# Nanobody substitutions against photoactive yellow protein

A glutamine in a surface loop, within reach of both the nanobody's framework and its CDR3, sat at the heart of this site on photoactive yellow protein from Polyangiaceae. Every structure, gain, loss and tie described here was computed rather than measured.

Target sequence: MGSEERSTAGEFEFDIGVFNLDERGLDAQPFGIIRLDREGTVLSYNLYEERQARRNRQDVIGKNFFTDIAPCSRVKAFHGRFLAGVEQRELKATFGFVFHFPHKTRHVDVSLFYKAAARQQDDAVWVFIRG

Starting nanobody: EVQLVESGGGLVQPGGSLTLSCAASGSSSGFPSMAWYRQAPGKKRELVAGIFRDGRTIYADSVKGRFTISRDNAKNSVYLQMNSLRAEDTAVYYCAVTPPSSPFKIHWGQGTLVTVSS

Predicted complex (target, then binder):
């Protein structure tokens, strides 16, 4: 079970090219990348995150991040930011967080970014995890 | 400052071979991953191959068995050996790195054109 950790780190730099990468391109990155739909359902889960969380993407995609995958993130600082961002179709937030896994405690910086598409049902929230 | 110097592109006949090279600098800790991407006109930039510091590799399905990525950690250099080239491989090829100090930022080279044409 994870818990909120206030981050003093500056805002992450984002390269606009990351949003155009295919699955293999996301897998080549040395940080965690998870895409969620507007309901929090996992759309993609890159190789880095698979290794850090010791989870196969086939077991994660299609499940809800906040209820099934990382229930510790059901706090105001994480899930609350997600919900507000979805409502507003606008989210760019960076904060410290602690994931508690059976095999390790993982201190990370999380960045949430709402990426609007042509149709609202195709919108996604990108979760970037450094740490 | 991260800098990338690419070389090796050019015109080649179908079935031919080319080697792309990229020298990266600007990170005292090196680069956890290095990669080659390509972009053909009217198409999205796609991963061709990636390689991690420990030597693990990732390939696009379209190039498996024909292309080989390698790296030299001492020189911070990444190479792409391209064999059995096809017209569909025609694209601008970009070297890409992600330095440890900026893990969400992908640094791109200027690109080198590979044209496969008879």

Residues are numbered sequentially along each chain, not by an antibody scheme. The glutamine, target Gln29, initially formed hydrogen bonds with binder Tyr37 and Thr98. Each variant was built from and compared with the working design, the best one up to that point.

## Thr98→Val

Thr98→Val in CDR3 left the ranking about the same. Valine, similar in shape to threonine, still lay against target Pro30 and Phe31 but could not hydrogen-bond to Gln29, which binder Phe52 now touched. The hydroxyl therefore seemed dispensable. The starting sequence remained the working design.

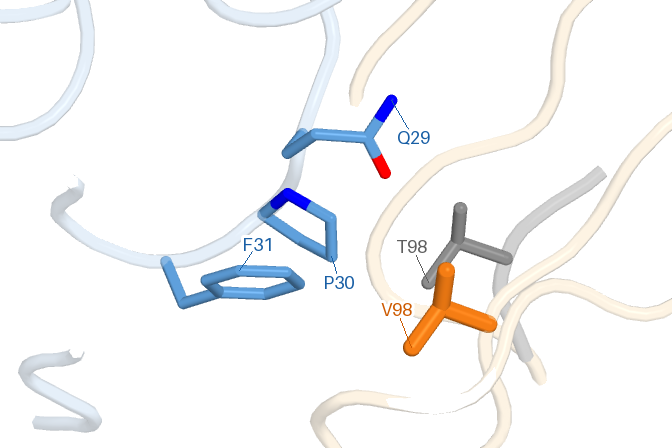
Thr98→Val, with the old side chain in gray, the new one in orange, and target Gln29, Pro30 and Phe31 in blue. Here and below, any dashes link polar atoms that lie close in one sampled model; the text counts only contacts that most of the models share.

## Thr98→Trp

With Thr98→Trp, the nanobody ranked far lower. Threonine had fitted against target Gln29, Pro30 and Phe31, whereas this variant could not be placed reliably. The indole was probably too large for a space that accepted valine.

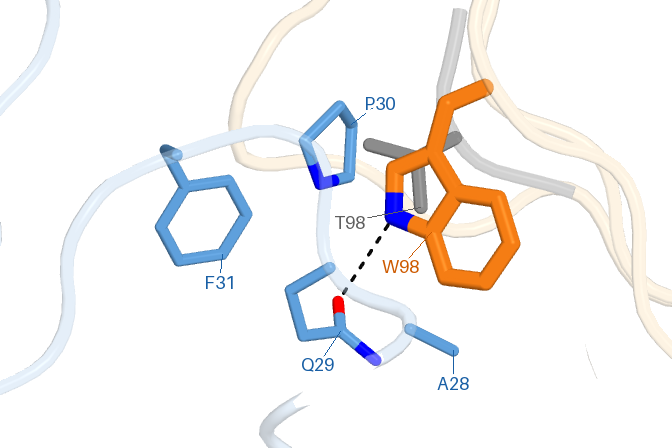
Thr98→Trp beside target Ala28, Gln29, Pro30 and Phe31.

## Phe104→Met and Ile106→Asn

Together, the CDR3 substitutions Phe104→Met and Ile106→Asn were predicted to diminish binding sharply. Phe104 had rested on target Phe31, Phe128, Ile129 and Arg130, and Ile106 on target Val18, Leu21 and Gln29. No dependable complex emerged. Either losing an aromatic ring or bringing a polar amide to this largely hydrophobic surface could have been responsible.

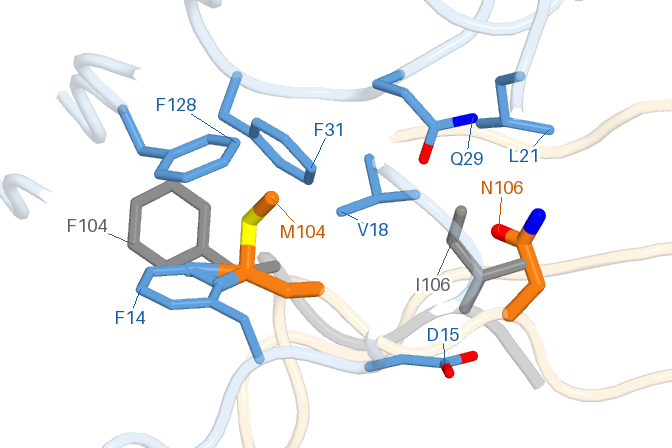
Phe104→Met and Ile106→Asn among target residues including Val18, Leu21, Phe31 and Phe128.

## Pro32→Trp

The modelled interface deteriorated severely with Pro32→Trp in CDR1. The binder's proline had nestled against target Pro30, while tryptophan left the binding arrangement uncertain. Added bulk or the loss of proline's backbone constraint may have disturbed the loop.

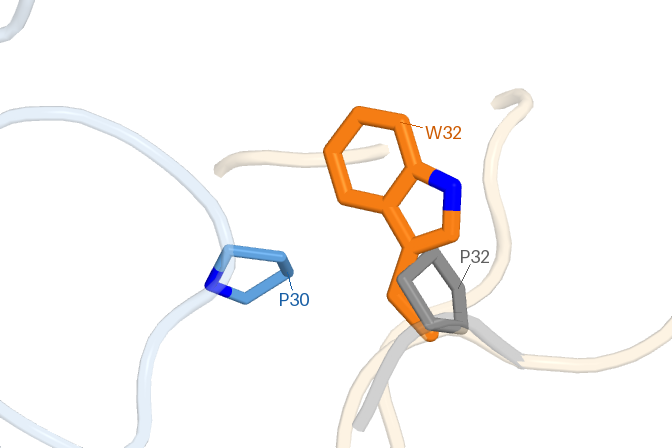
Pro32→Trp near target Pro30, with the variant overlaid on the earlier design's pose.

## Arg56→Trp

Arg56→Trp in CDR2 made little difference to predicted binding and was not kept. Tryptophan preserved the contact with target Arg51 while removing a like charge, and binder Asp54 gained a salt bridge to that arginine. However, binder Tyr59 lost its backbone hydrogen bond to target Arg24, and binder Thr98 lost contact with target Phe31. These effects may have cancelled.

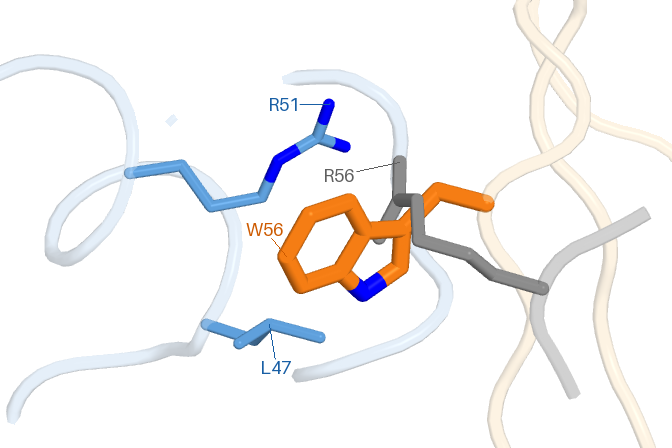
Arg56→Trp with target Leu47 and Arg51.

## Ile58→Tyr and Tyr59→Glu

A variant carrying Ile58→Tyr and Tyr59→Glu in CDR2 was expected to be a much weaker binder. Ile58 had sat among target Arg24, Asp27, Ala28 and Leu47, and Tyr59 had bonded to Arg24 through its backbone. The new contacts could not be assigned. Crowding by the ring at position 58 was plausible, but could not be separated from the effect of the glutamate.

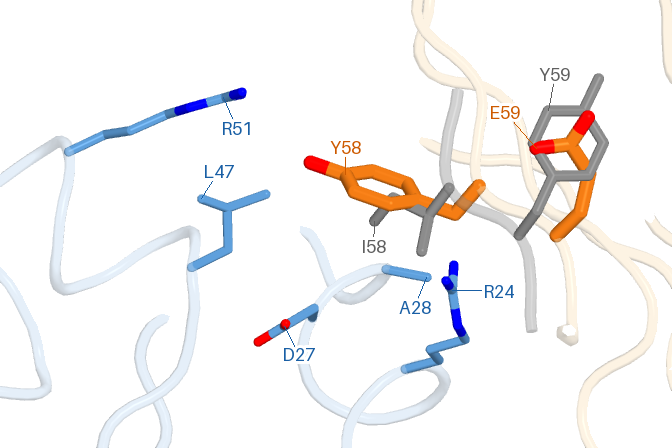
Ile58→Tyr and Tyr59→Glu facing target Arg24, Asp27, Ala28, Leu47 and Arg51.

## Phe52→Met and Phe104→Met

Combining Phe52→Met in CDR2 with Phe104→Met in CDR3 sent the ranking far lower. The rings had touched target Ala28 and the target's Phe31/Phe128 patch, respectively, and without them the docking was unreliable. Flexible methionine may have been a poor substitute for a flat, rigid ring at either position or both.

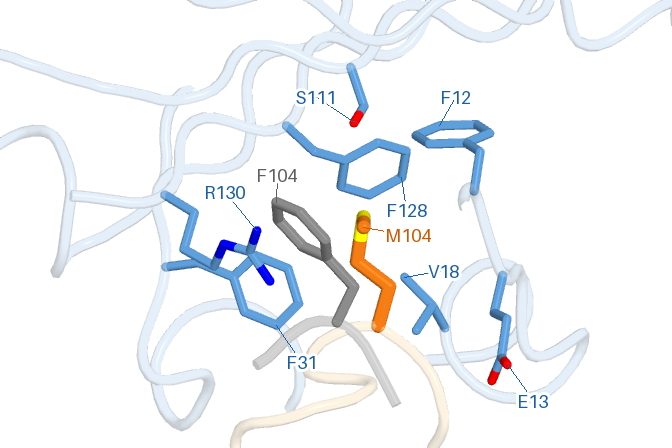
Phe104→Met with target residues including Phe12, Phe31, Phe128 and Arg130.

## Phe104→Ile and Ile106→Phe

Predicted binding fell steeply when Phe104→Ile and Ile106→Phe exchanged two CDR3 side chains. No trustworthy model showed what replaced the phenylalanine's contact with target Phe31 and Phe128, or the isoleucine's with target Leu21. Because overall composition was unchanged, the result suggested that the placement of each shape mattered beyond hydrophobicity alone.

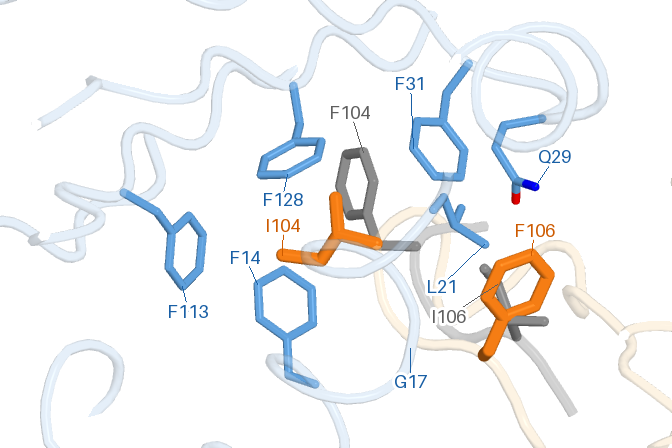
Phe104→Ile and Ile106→Phe near target Phe14, Leu21, Gln29, Phe31 and Phe128.

## Pro103→Gln and Ile106→His

The CDR3 pair Pro103→Gln and Ile106→His ranked far below the working design. Proline had leaned on target Arg130, and isoleucine on target Val18, Leu21 and Gln29, but their replacements had no well-defined place on the target. Polar histidine may have suited the aliphatic patch poorly, although a loop loosened by losing proline was also possible.

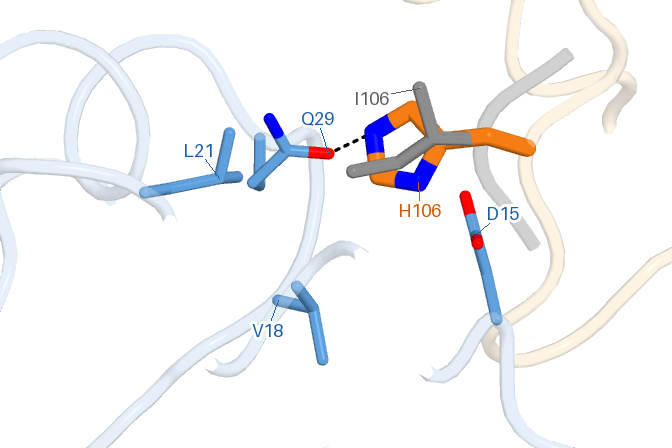
Ile106→His beside target Asp15, Val18, Leu21 and Gln29.

## Ile58→Trp

On its own, Ile58→Trp was predicted to diminish binding greatly. Isoleucine's fit against target Arg24, Asp27, Ala28 and Leu47 gave way to an unresolved binding mode. This helical surface apparently offered CDR2 little room for a large aromatic group, consistent with the earlier variant containing Tyr58.

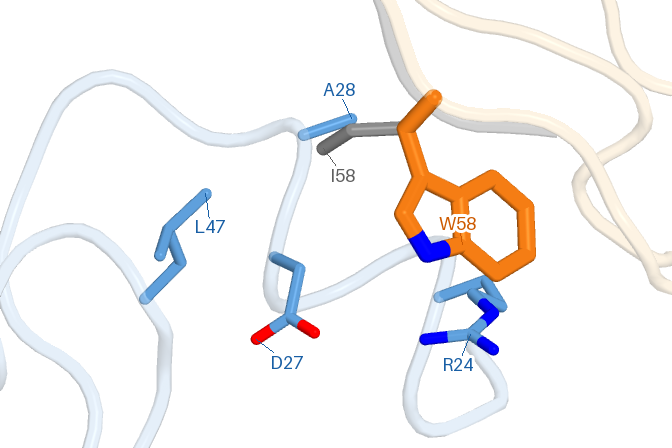
Ile58→Trp superimposed on the earlier design's pose, with target Arg24, Asp27, Ala28 and Leu47.

## Thr98→Gly

Thr98→Gly made the modelled interface deteriorate drastically. Glycine had no side chain to offer target Gln29, Pro30 and Phe31, and no convincing complex was found. Lost packing or extra backbone freedom could explain this. Taken with valine and tryptophan, it pointed to a need for a small, branched residue here.

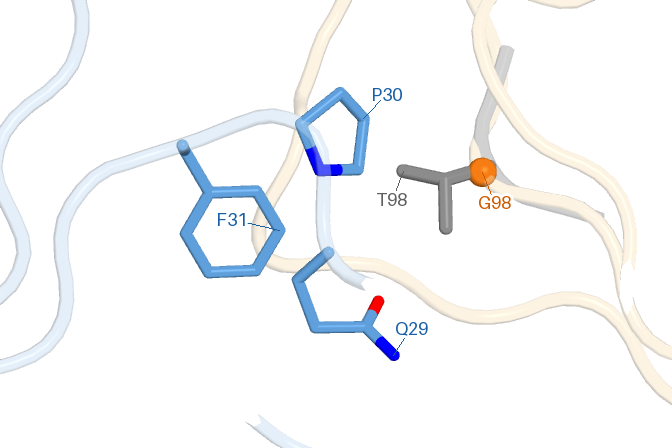
Thr98→Gly laid over the earlier design's pose, next to target Gln29, Pro30 and Phe31.

## Arg56→Val and Pro103→Leu

Arg56→Val in CDR2 and Pro103→Leu in CDR3 were together predicted to boost binding, and both entered the working design. Valine kept the contact with target Arg51 without the like charge, and binder Asp54 formed a salt bridge to it. Leucine only grazed target Glu11, Glu13 and Arg130, whereas proline had rested on Arg130. Binder Phe52 gained contact with target Gln29 and Pro30, while binder Thr98 parted from target Phe31.

Charge relief may have helped, but Arg56→Trp had produced the same salt bridge with no net gain. Neither substitution could be credited alone.

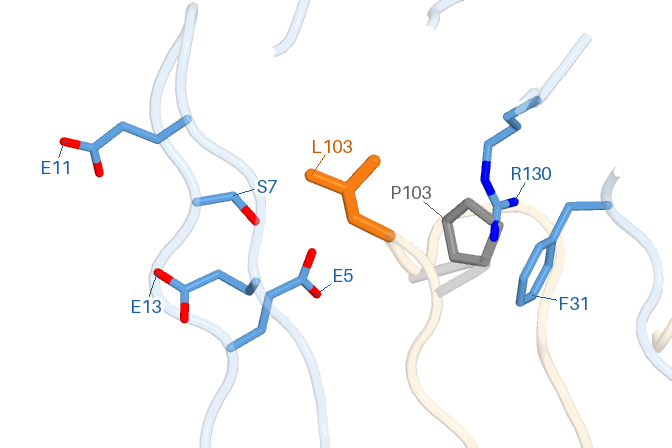
Pro103→Leu with target residues including Glu11, Glu13, Phe31 and Arg130.

## Leu103→Ile

Leu103→Ile ranked about level with the new working design. Isoleucine settled against target Arg130, which leucine had merely brushed, so closer contact there seemed to add little. Leucine was retained.

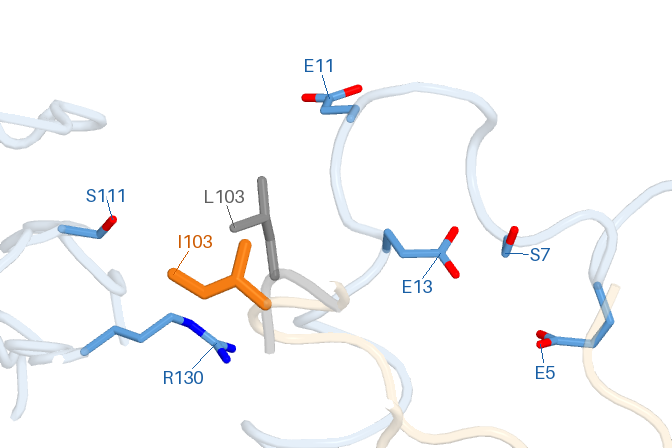
Leu103→Ile near target Glu11, Glu13, Ser111 and Arg130.

## Ile58→Val

The Ile58→Val variant was expected to be a stronger binder and became the working design. Shorter by one carbon, valine still met target Arg24 and Asp27 but no longer reached target Ala28 or Leu47. Binder Ile106 also lost contact with target Gln29. These losses did not themselves explain the gain, though relief of crowding would fit the poor showing of both variants with larger residues here.

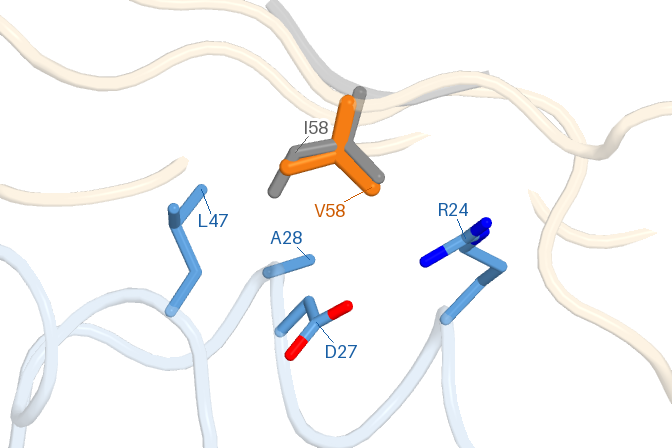
Ile58→Val opposite target Arg24, Asp27, Ala28 and Leu47.

## Pro32→Leu

Pro32→Leu in CDR1 ranked far lower and was dropped. Proline's contact with target Pro30 was replaced by an arrangement too uncertain to interpret. Since leucine, like the much larger tryptophan, was poorly tolerated, proline's compact ring or its hold on the backbone probably mattered.

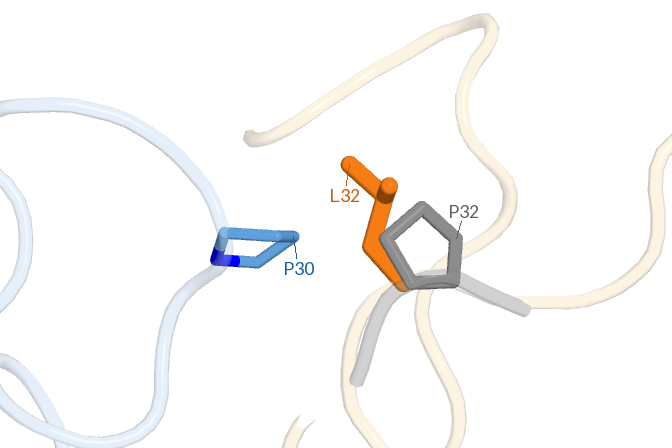
Pro32→Leu by target Pro30, with the variant aligned to the earlier design's pose.

## Tyr59→Lys and Ser102→His

Predicted binding was essentially unchanged by Tyr59→Lys in CDR2 with Ser102→His in CDR3, and neither was carried forward. Position 59 skimmed target Arg24 before and after, while position 102 traded a glancing contact with target Arg130 for one with Glu13. Both side chains appeared peripheral.

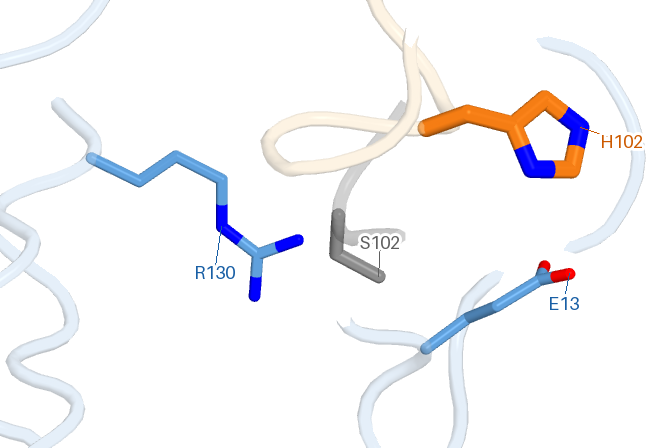
Ser102→His with target Glu13 and Arg130.

## Arg56→Val, Ile58→Val and Pro103→Leu combined

The best design overall carried these three substitutions. It ranked far higher than the starting nanobody, and its interface was predicted with confidence.

Final sequence: EVQLVESGGGLVQPGGSLTLSCAASGSSSGFPSMAWYRQAPGKKRELVAGIFRDGVTVYADSVKGRFTISRDNAKNSVYLQMNSLRAEDTAVYYCAVTPPSSLFKIHWGQGTLVTVSS

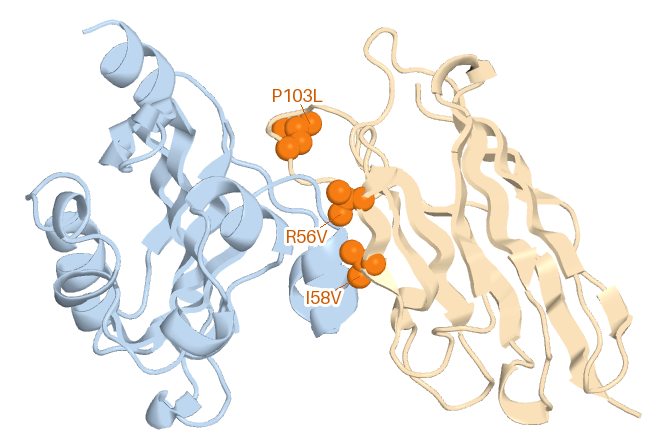
The whole final complex, with the target in pale blue, the binder in pale orange, and the side chains changed by Arg56→Val, Ile58→Val and Pro103→Leu as orange spheres.

On this target, the predictions favored compact residues against the Gln29–Pro30 loop: proline at binder position 32 and threonine or valine at 98. Binder Ser33, Tyr37 and Phe52 completed that region. In CDR3, they favored keeping aromatic Phe104, which ended among target Phe12, Phe14, Phe31, Ser111 and Phe128, and aliphatic Ile106 against target Leu21, although these residues were only ever changed in paired substitutions.

Along the target's helices, the preferred design had a small valine at binder position 58 and an uncharged one at 56. Binder Asp54 and Asp61, neither of which was varied, formed salt bridges with target Arg51 and Arg24, respectively. At the interface's edge, binder position 103 accepted leucine or isoleucine. The predictions argued against bulky aromatics at 58 or 98, glycine at 98, replacing Pro32, and combinations that removed the ring at 104 or made 106 polar.